# Minibinder design against a Bacillota N-acetyltransferase

Target, a Bacillota N-acetyltransferase (possibly one domain of it): MKNPSVTIGGWKPHSNINTSIEVLNEYIESDERWAVELKDTGKVIGSIRVYPDNNRGKLFAKTINYVLSEDYWGNGYMTEAVKRIIEYLFEELNIDLLSAFHYPNNDQSKKVLEKCGFEYEITIEQGSTRYDGQVFDAVCYSILNSDYFQNKLL

Starting minibinder, 63 residues: MLFKTLESDNGIEVDVFIEPEEDDDNEYYSLFIFFPPPMGAEFREAKSIEELREVLKEFGLEL

Here is the predicted structure of the unmutated complex.
Amino acid sequence: MKNPSVTIGGWKPHSNINTSIEVLNEYIESDERWAVELKDTGKVIGSIRVYPDNNRGKLFAKTINYVLSEDYWGNGYMTEAVKRIIEYLFEELNIDLLSAFHYPNNDQSKKVLEKCGFEYEITIEQGSTRYDGQVFDAVCYSILNSDYFQNKLL
Amino acid sequence: MLFKTLESDNGIEVDVFIEPEEDDDNEYYSLFIFFPPPMGAEFREAKSIEELREVLKEFGLEL
């Protein structure tokens, strides 16, 4: 277990934010990890992580995962936060592809992905084993670099 | 505020945040639990240090 002396590094959201949340990379020097914080209270209500996607051959590919406290669902908070991370990944890191997974029947996660411009790619039947041993389908979504920048021009 | 970051031997990562209360009768811990892809992430809460220890034990972690 590491004792985190909190290290702020990497990308930080623009100060001109017309929203109720902040996306902070205050905890990461070597990892791609962010907190989602309410501006009004300073409460951390969610978190976002990005991992290498090693299933893409030679592509510079990442996988995004995120979670928001249920008390704050339905307000667009995670959609806004994920969009800012997507912008960073494509525009500053110039990744080739961003993937994301969700469990079947996770409508909240699916809505966030769709609003963020992810497109359905594949369902890997029984492709995810939960920590308790239960097996689920892995539903994969992705954004390609070319599609990100084409949509930005529109 | 970040309270602690924990990682299990099998790659489960947990960030624990505490919300300070003016009323010392209440502590509130938020846990953001990340499993390796393609698994998802989960949220838990705990209202005492004792409850926090119990939740962390579910994932093989100790403070």

The target site ran across strands bearing Arg33, Ile45 to Tyr51 and Asn65 to Val67. It was flanked by Lys43 and Val44 on one side, and by Phe101, Tyr103 and Ser128 to Tyr131 on the other. The binder covered it mainly with strands 2 to 4 and the loop at positions 35 to 40.

All structures and outcomes here were computed, with nothing measured in an assay. Each candidate was built on and compared with the working design, the best so far, and its substitutions were dropped unless it improved on that design.

## The binder's loop and strand 2

T5S/E13L/M39Q was predicted to boost binding and became the working design. Loop residue Gln39 kept methionine's contacts with target Asn65, Thr129 and Arg130, while its amide added a hydrogen bond to the Tyr131 backbone, a plausible source of the gain. On strand 2, Leu13 gave up a salt bridge to target Arg49 and packed against Arg33. Ser5, on strand 1, stayed peripheral.

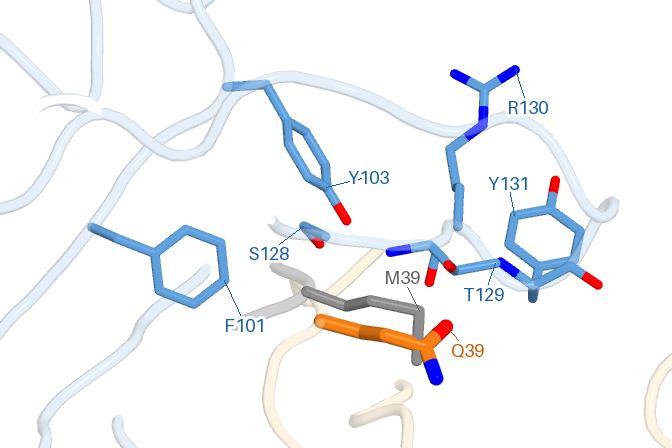
M39Q near target Thr129, Arg130 and Tyr131, with the old side chain gray, the new one orange and target residues blue. Each close-up shows one of several predicted models, with close polar atoms joined by dashes; a bond that most other predictions lack is treated as absent in the text.

Predicted affinity rose with F17Y/D24T, and both were carried forward. Tyr17 lay against target Ala35 and Val44 as phenylalanine had, and loop position 24 had no lasting contact either way. Binder Glu19 gained a hydrogen bond to the target's Val44 backbone, but the substituted residues' own contacts did not explain the result.

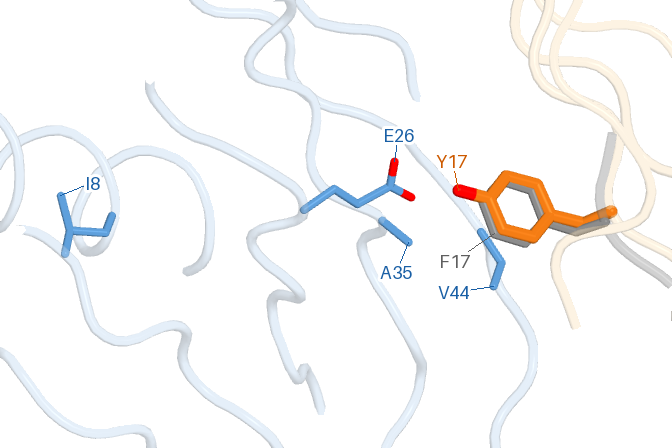
F17Y beside target Ala35 and Val44.

E19D/F35S/E42D was predicted to impair binding. The shorter Asp19 formed a salt bridge with target Lys43 but lost the Val44 hydrogen bond. Ser35 bonded to target Arg49 through its backbone, yet had no ring to pack against Tyr131. Either loss may have mattered, while position 42, on strand 4, remained marginal.

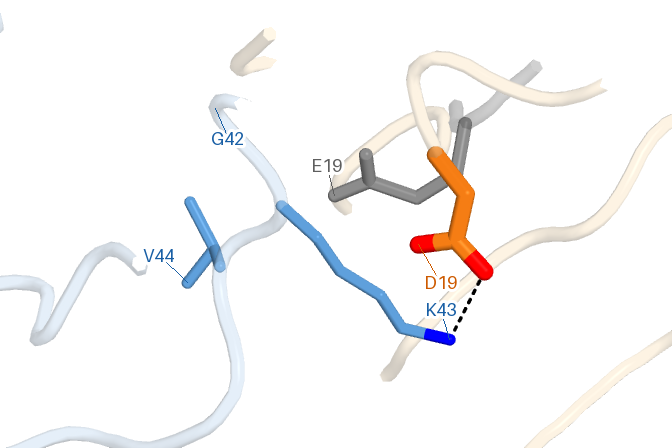
E19D beside target Lys43 and Val44.

With Y17H/Q39W/E42M, predicted affinity fell sharply. His17 exchanged target Ala35 for Trp11. Bulky Trp39 shifted toward target Gly127, Ser128 and Ala138, abandoning the Tyr131 bond, and the binder's loop also lost backbone bonds to Ser128 and Tyr103. This suggested a poorly seated loop. Met42 hardly reached the target.

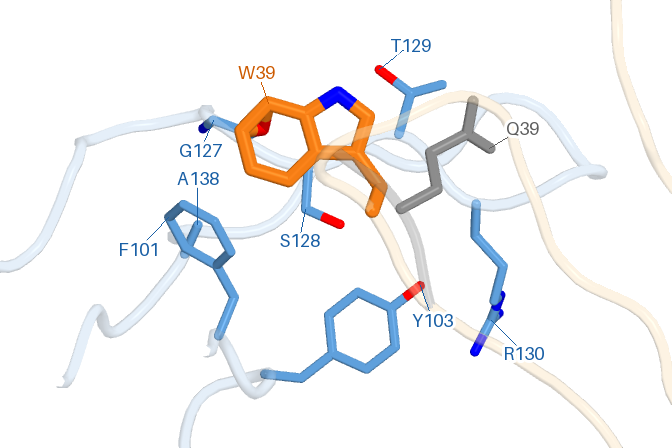
Q39W among target Gly127, Ser128 and Ala138.

## The central strands and adjoining loop

F34L/P37L/E42G was predicted to destabilize the complex severely. On strand 3, Leu34 reached target Tyr66 and Val67 but left Arg33, Ser47 and Ile48, a surface that the broad phenylalanine ring probably covered better. In the loop, Leu37 only grazed target Tyr51, where proline had packed. Gly42 made little contact.

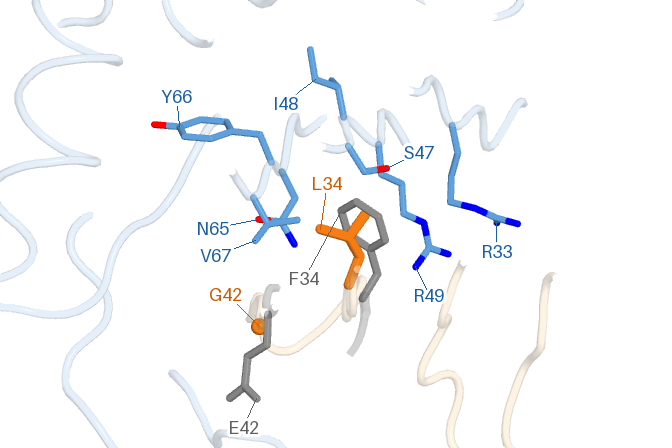
F34L/E42G with target Ser47, Ile48, Arg49 and Val67.

Y28W/F35I/P37D was predicted to diminish binding. Trp28, on strand 3, lost tyrosine's hydrogen bond to target Lys43. Ile35 still met target Tyr131, but Asp37 left Tyr51 and the binder's loop lost backbone bonds to Ser128 and Asn65. Removing the rigid proline may have loosened the loop.

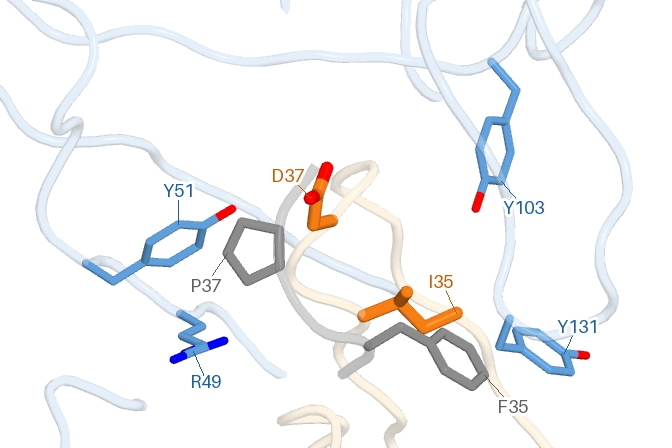
F35I/P37D near target Tyr51 and Tyr131.

Predicted affinity dropped steeply for F32Y/F35W/A41R, despite new contacts. Tyr32, on strand 3, added a hydrogen bond to the target's Val44 backbone, and Trp35 reached Arg130. On strand 4, Arg41 bonded to target Asn65, Ser109 and the backbones of Tyr66 and Phe101. Fitting this long side chain in alanine's place may have displaced the binder's loop, which lost its Tyr51 packing and its Ser128 and Asn65 backbone bonds.

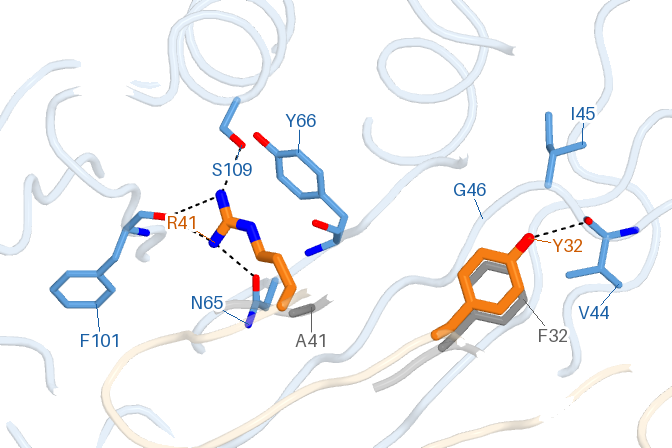
F32Y/A41R with target Val44, Asn65, Tyr66 and Ser109.

Y17L/Q39V was predicted to impair binding. Leu17 retained target Val44 but no longer reached Ala35. Val39 moved toward target Phe101 to Tyr103, losing the Asn65 and Tyr131 hydrogen bonds. A short, nonpolar side chain seemed a poor replacement for glutamine's amide.

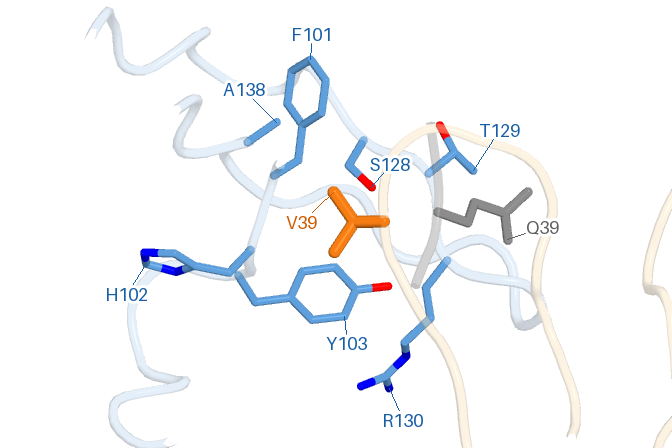
Q39V near target Phe101, His102 and Tyr103.

Y17V/S30F/A41W was predicted to diminish binding greatly. The binder could not be placed reliably, so no new contacts could be read. Ser30, on strand 3, had only brushed target Val44, while Ala41 had sat against Val67. Crowding by the larger rings and loss of the Tyr17 ring were possible causes.

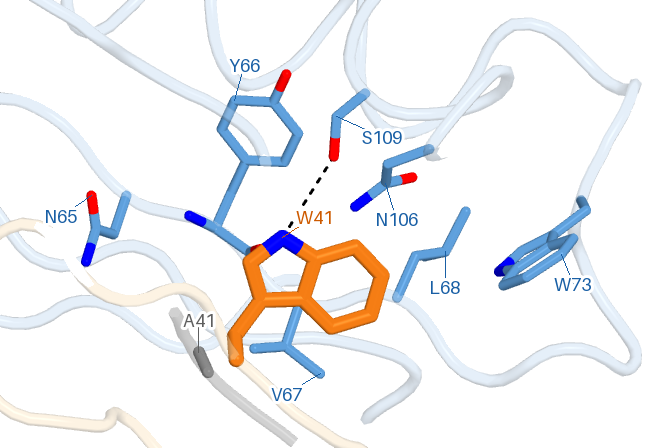
A41W with target Asn65, Tyr66 and Val67.

## The flanks of the site

For S5T/D15T/P37E, predicted affinity fell. On strand 2, Thr15 replaced a salt bridge to target Arg33 with a neutral hydrogen bond. Glu37 still packed on target Tyr51 but brought negative charge close to Asp53. Both changes looked electrostatically unfavorable, and Thr5 made no persistent contact.

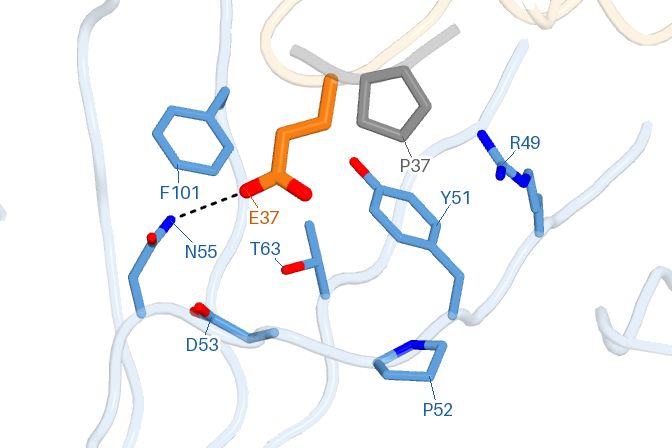
P37E near target Tyr51 and Asp53.

Y17F/F35W/Q39R was predicted to destabilize the complex. Phe17 kept the same partners, but Trp35 only skimmed target Tyr131. Arg39 preserved the bond to that residue's backbone while losing Asn65 and Arg130, and the binder's loop lost its bonds to Ser128 and Tyr103. The Tyr131 bond alone was apparently not enough.

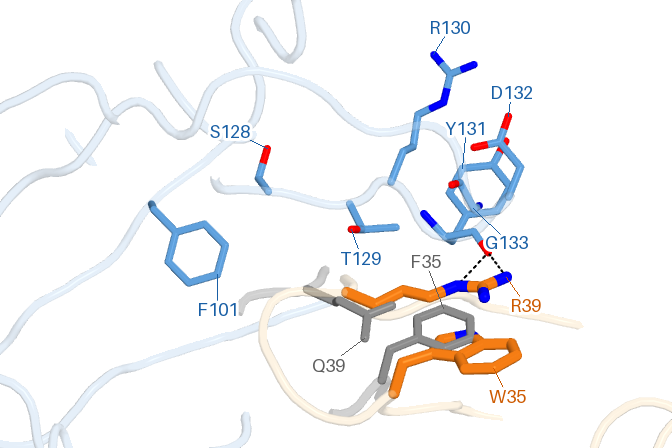
Q39R/F35W beside target Thr129, Arg130 and Tyr131.

A large fall in predicted affinity followed L2R/E19L/F43G. Leu19 still touched target Lys43, but its hydrocarbon side chain could not bond to the Val44 backbone. Gly43 gave up packing on target Ser69 and may also have weakened strand 4, since glycine suits strands poorly. Position 2, on strand 1, stayed clear of the target.

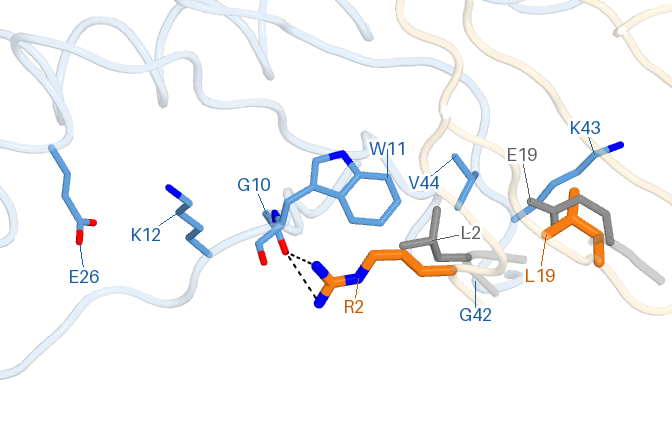
E19L/L2R with target Trp11, Lys43 and Val44.

F35R/P37G/P38D was predicted to impair binding. Arg35 kept contact with target Tyr131, and the backbones of Arg35 and Gly37 bonded to Arg49 and Tyr51, respectively. However, Asp38 lost the backbone bond to target Ser128, and binder Gln39 lost its bond to Asn65. Without either proline, the loop was probably less able to hold its shape.

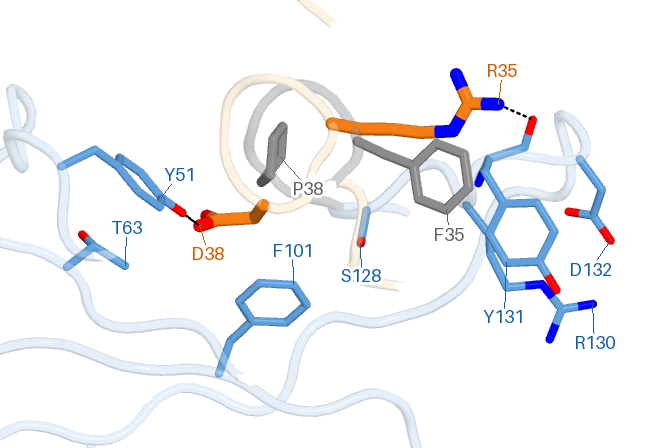
P38D/F35R near target Phe101, Ser128 and Tyr131.

## Strands 2 and 4 and their neighbors

E19N/F43Y/S48T was predicted to stabilize the complex and became the working design. Asn19 kept the hydrogen bond to the target's Val44 backbone and packed against both Lys43 and Val44, while binder Pro20 also met Lys43. Tyr43 rested on target Ser69 as phenylalanine had, and loop residue Thr48 lay off the interface. The closer fit of the compact amide was a possible, though not isolated, cause.

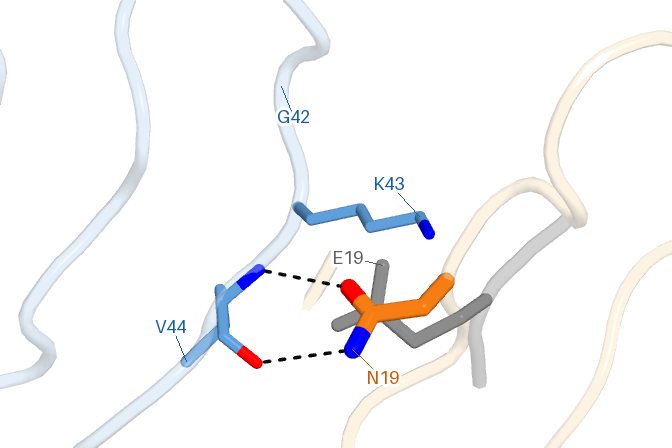
E19N beside target Lys43 and Val44.

L13R/D15W/G40Q was predicted to diminish binding substantially. Arg13 put positive charge beside target Arg33, just as Trp15 removed the salt bridge to it, and added packing on Trp34 and Ala35 apparently did not compensate. In the loop, Gln40 bonded to target Asn65 and the Phe101 backbone but lost glycine's backbone bond to Tyr103.

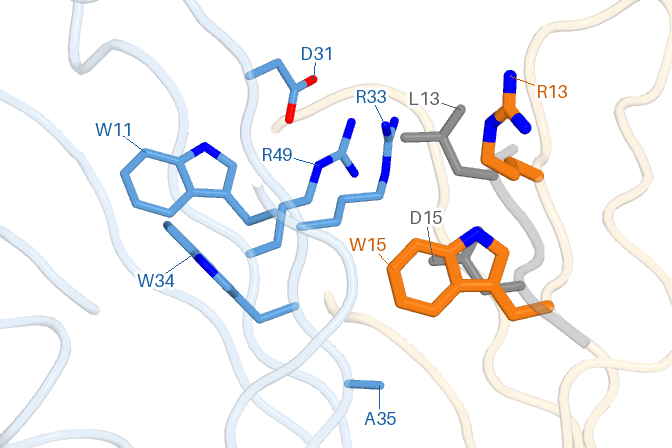
D15W/L13R around target Arg33, Trp34 and Ala35.

Predicted affinity declined with P37L/Y43F. Leu37 kept target Tyr51 but traded Arg49 for Thr63, and the binder's loop lost backbone bonds to Arg49 and Ser128. Phe43 still packed on target Ser69. The contacts pointed toward the proline, although the missing hydroxyl could also have contributed.

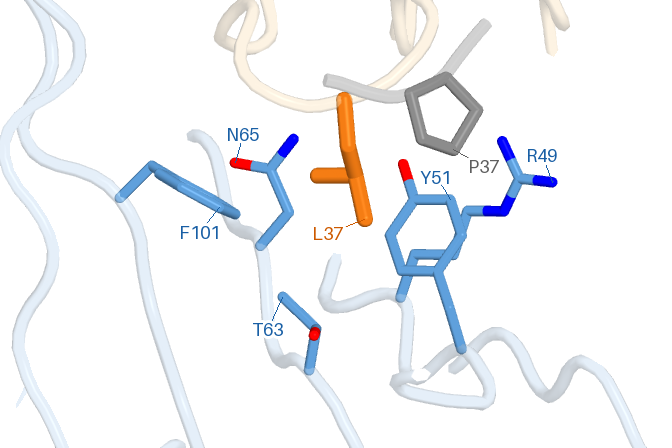
P37L near target Arg49, Tyr51 and Thr63.

S5P/L13M/E22N was predicted to impair binding. Pro5 gained packing on target Trp11, Met13 stayed against Arg33, and loop residue Asn22 formed a hydrogen bond to Lys43. These contacts did not account for the decline, though proline may have strained strand 1.

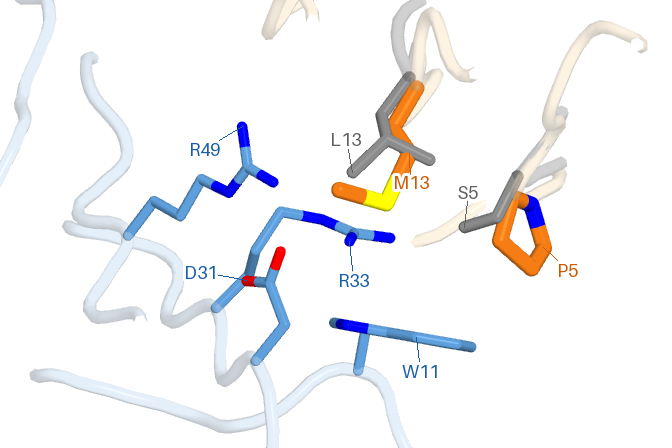
L13M/S5P near target Trp11 and Arg33.

## The resulting interface

The best design carried T5S/E13L/F17Y/E19N/D24T/M39Q/F43Y/S48T. Its predicted affinity was far above that of the start, and its interface was modelled with confidence.

Final sequence: MLFKSLESDNGILVDVYINPEEDTDNEYYSLFIFFPPPQGAEYREAKTIEELREVLKEFGLEL

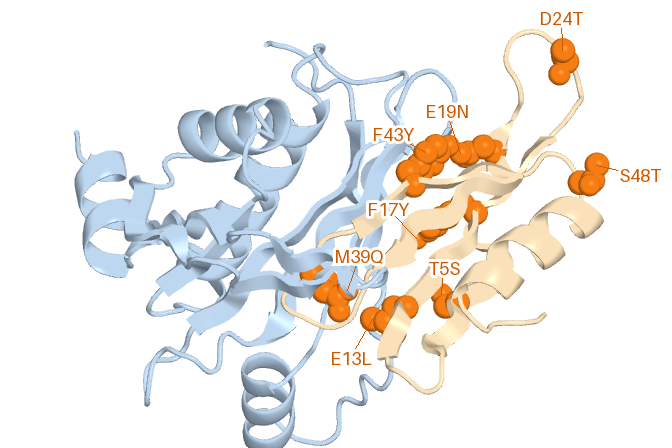
The final complex, with the target pale blue, the binder pale orange and side chains that differ from the start as orange spheres.

Because substitutions came in groups, preferences at single positions remain inferences. The predictions favored binder Phe32 and Phe34 over the target's central strands, with a small alanine at 41 against Val67. Along strand 2, they favored leucine at 13 and aspartate at 15 facing target Arg33, tyrosine at 17 over Ala35 and Val44, and asparagine at 19 bonding to the Val44 backbone. Binder tyrosines at 28 and 43 met target Lys43 and Ser69.

In the binder's loop, the predictions favored Phe35 against target Tyr131, prolines at 37 and 38, glutamine at 39 and glycine at 40. This arrangement supported hydrogen bonds to target Arg49, Asn65, Tyr103, Ser128 and Tyr131.

They disfavored bulk at binder positions 40 and 41, loss of the loop prolines or the rings at 17, 34 and 43, positive charge beside target Arg33 and negative charge near Asp53. New contacts that came at the expense of the loop's backbone bonds generally accompanied weaker predicted binding.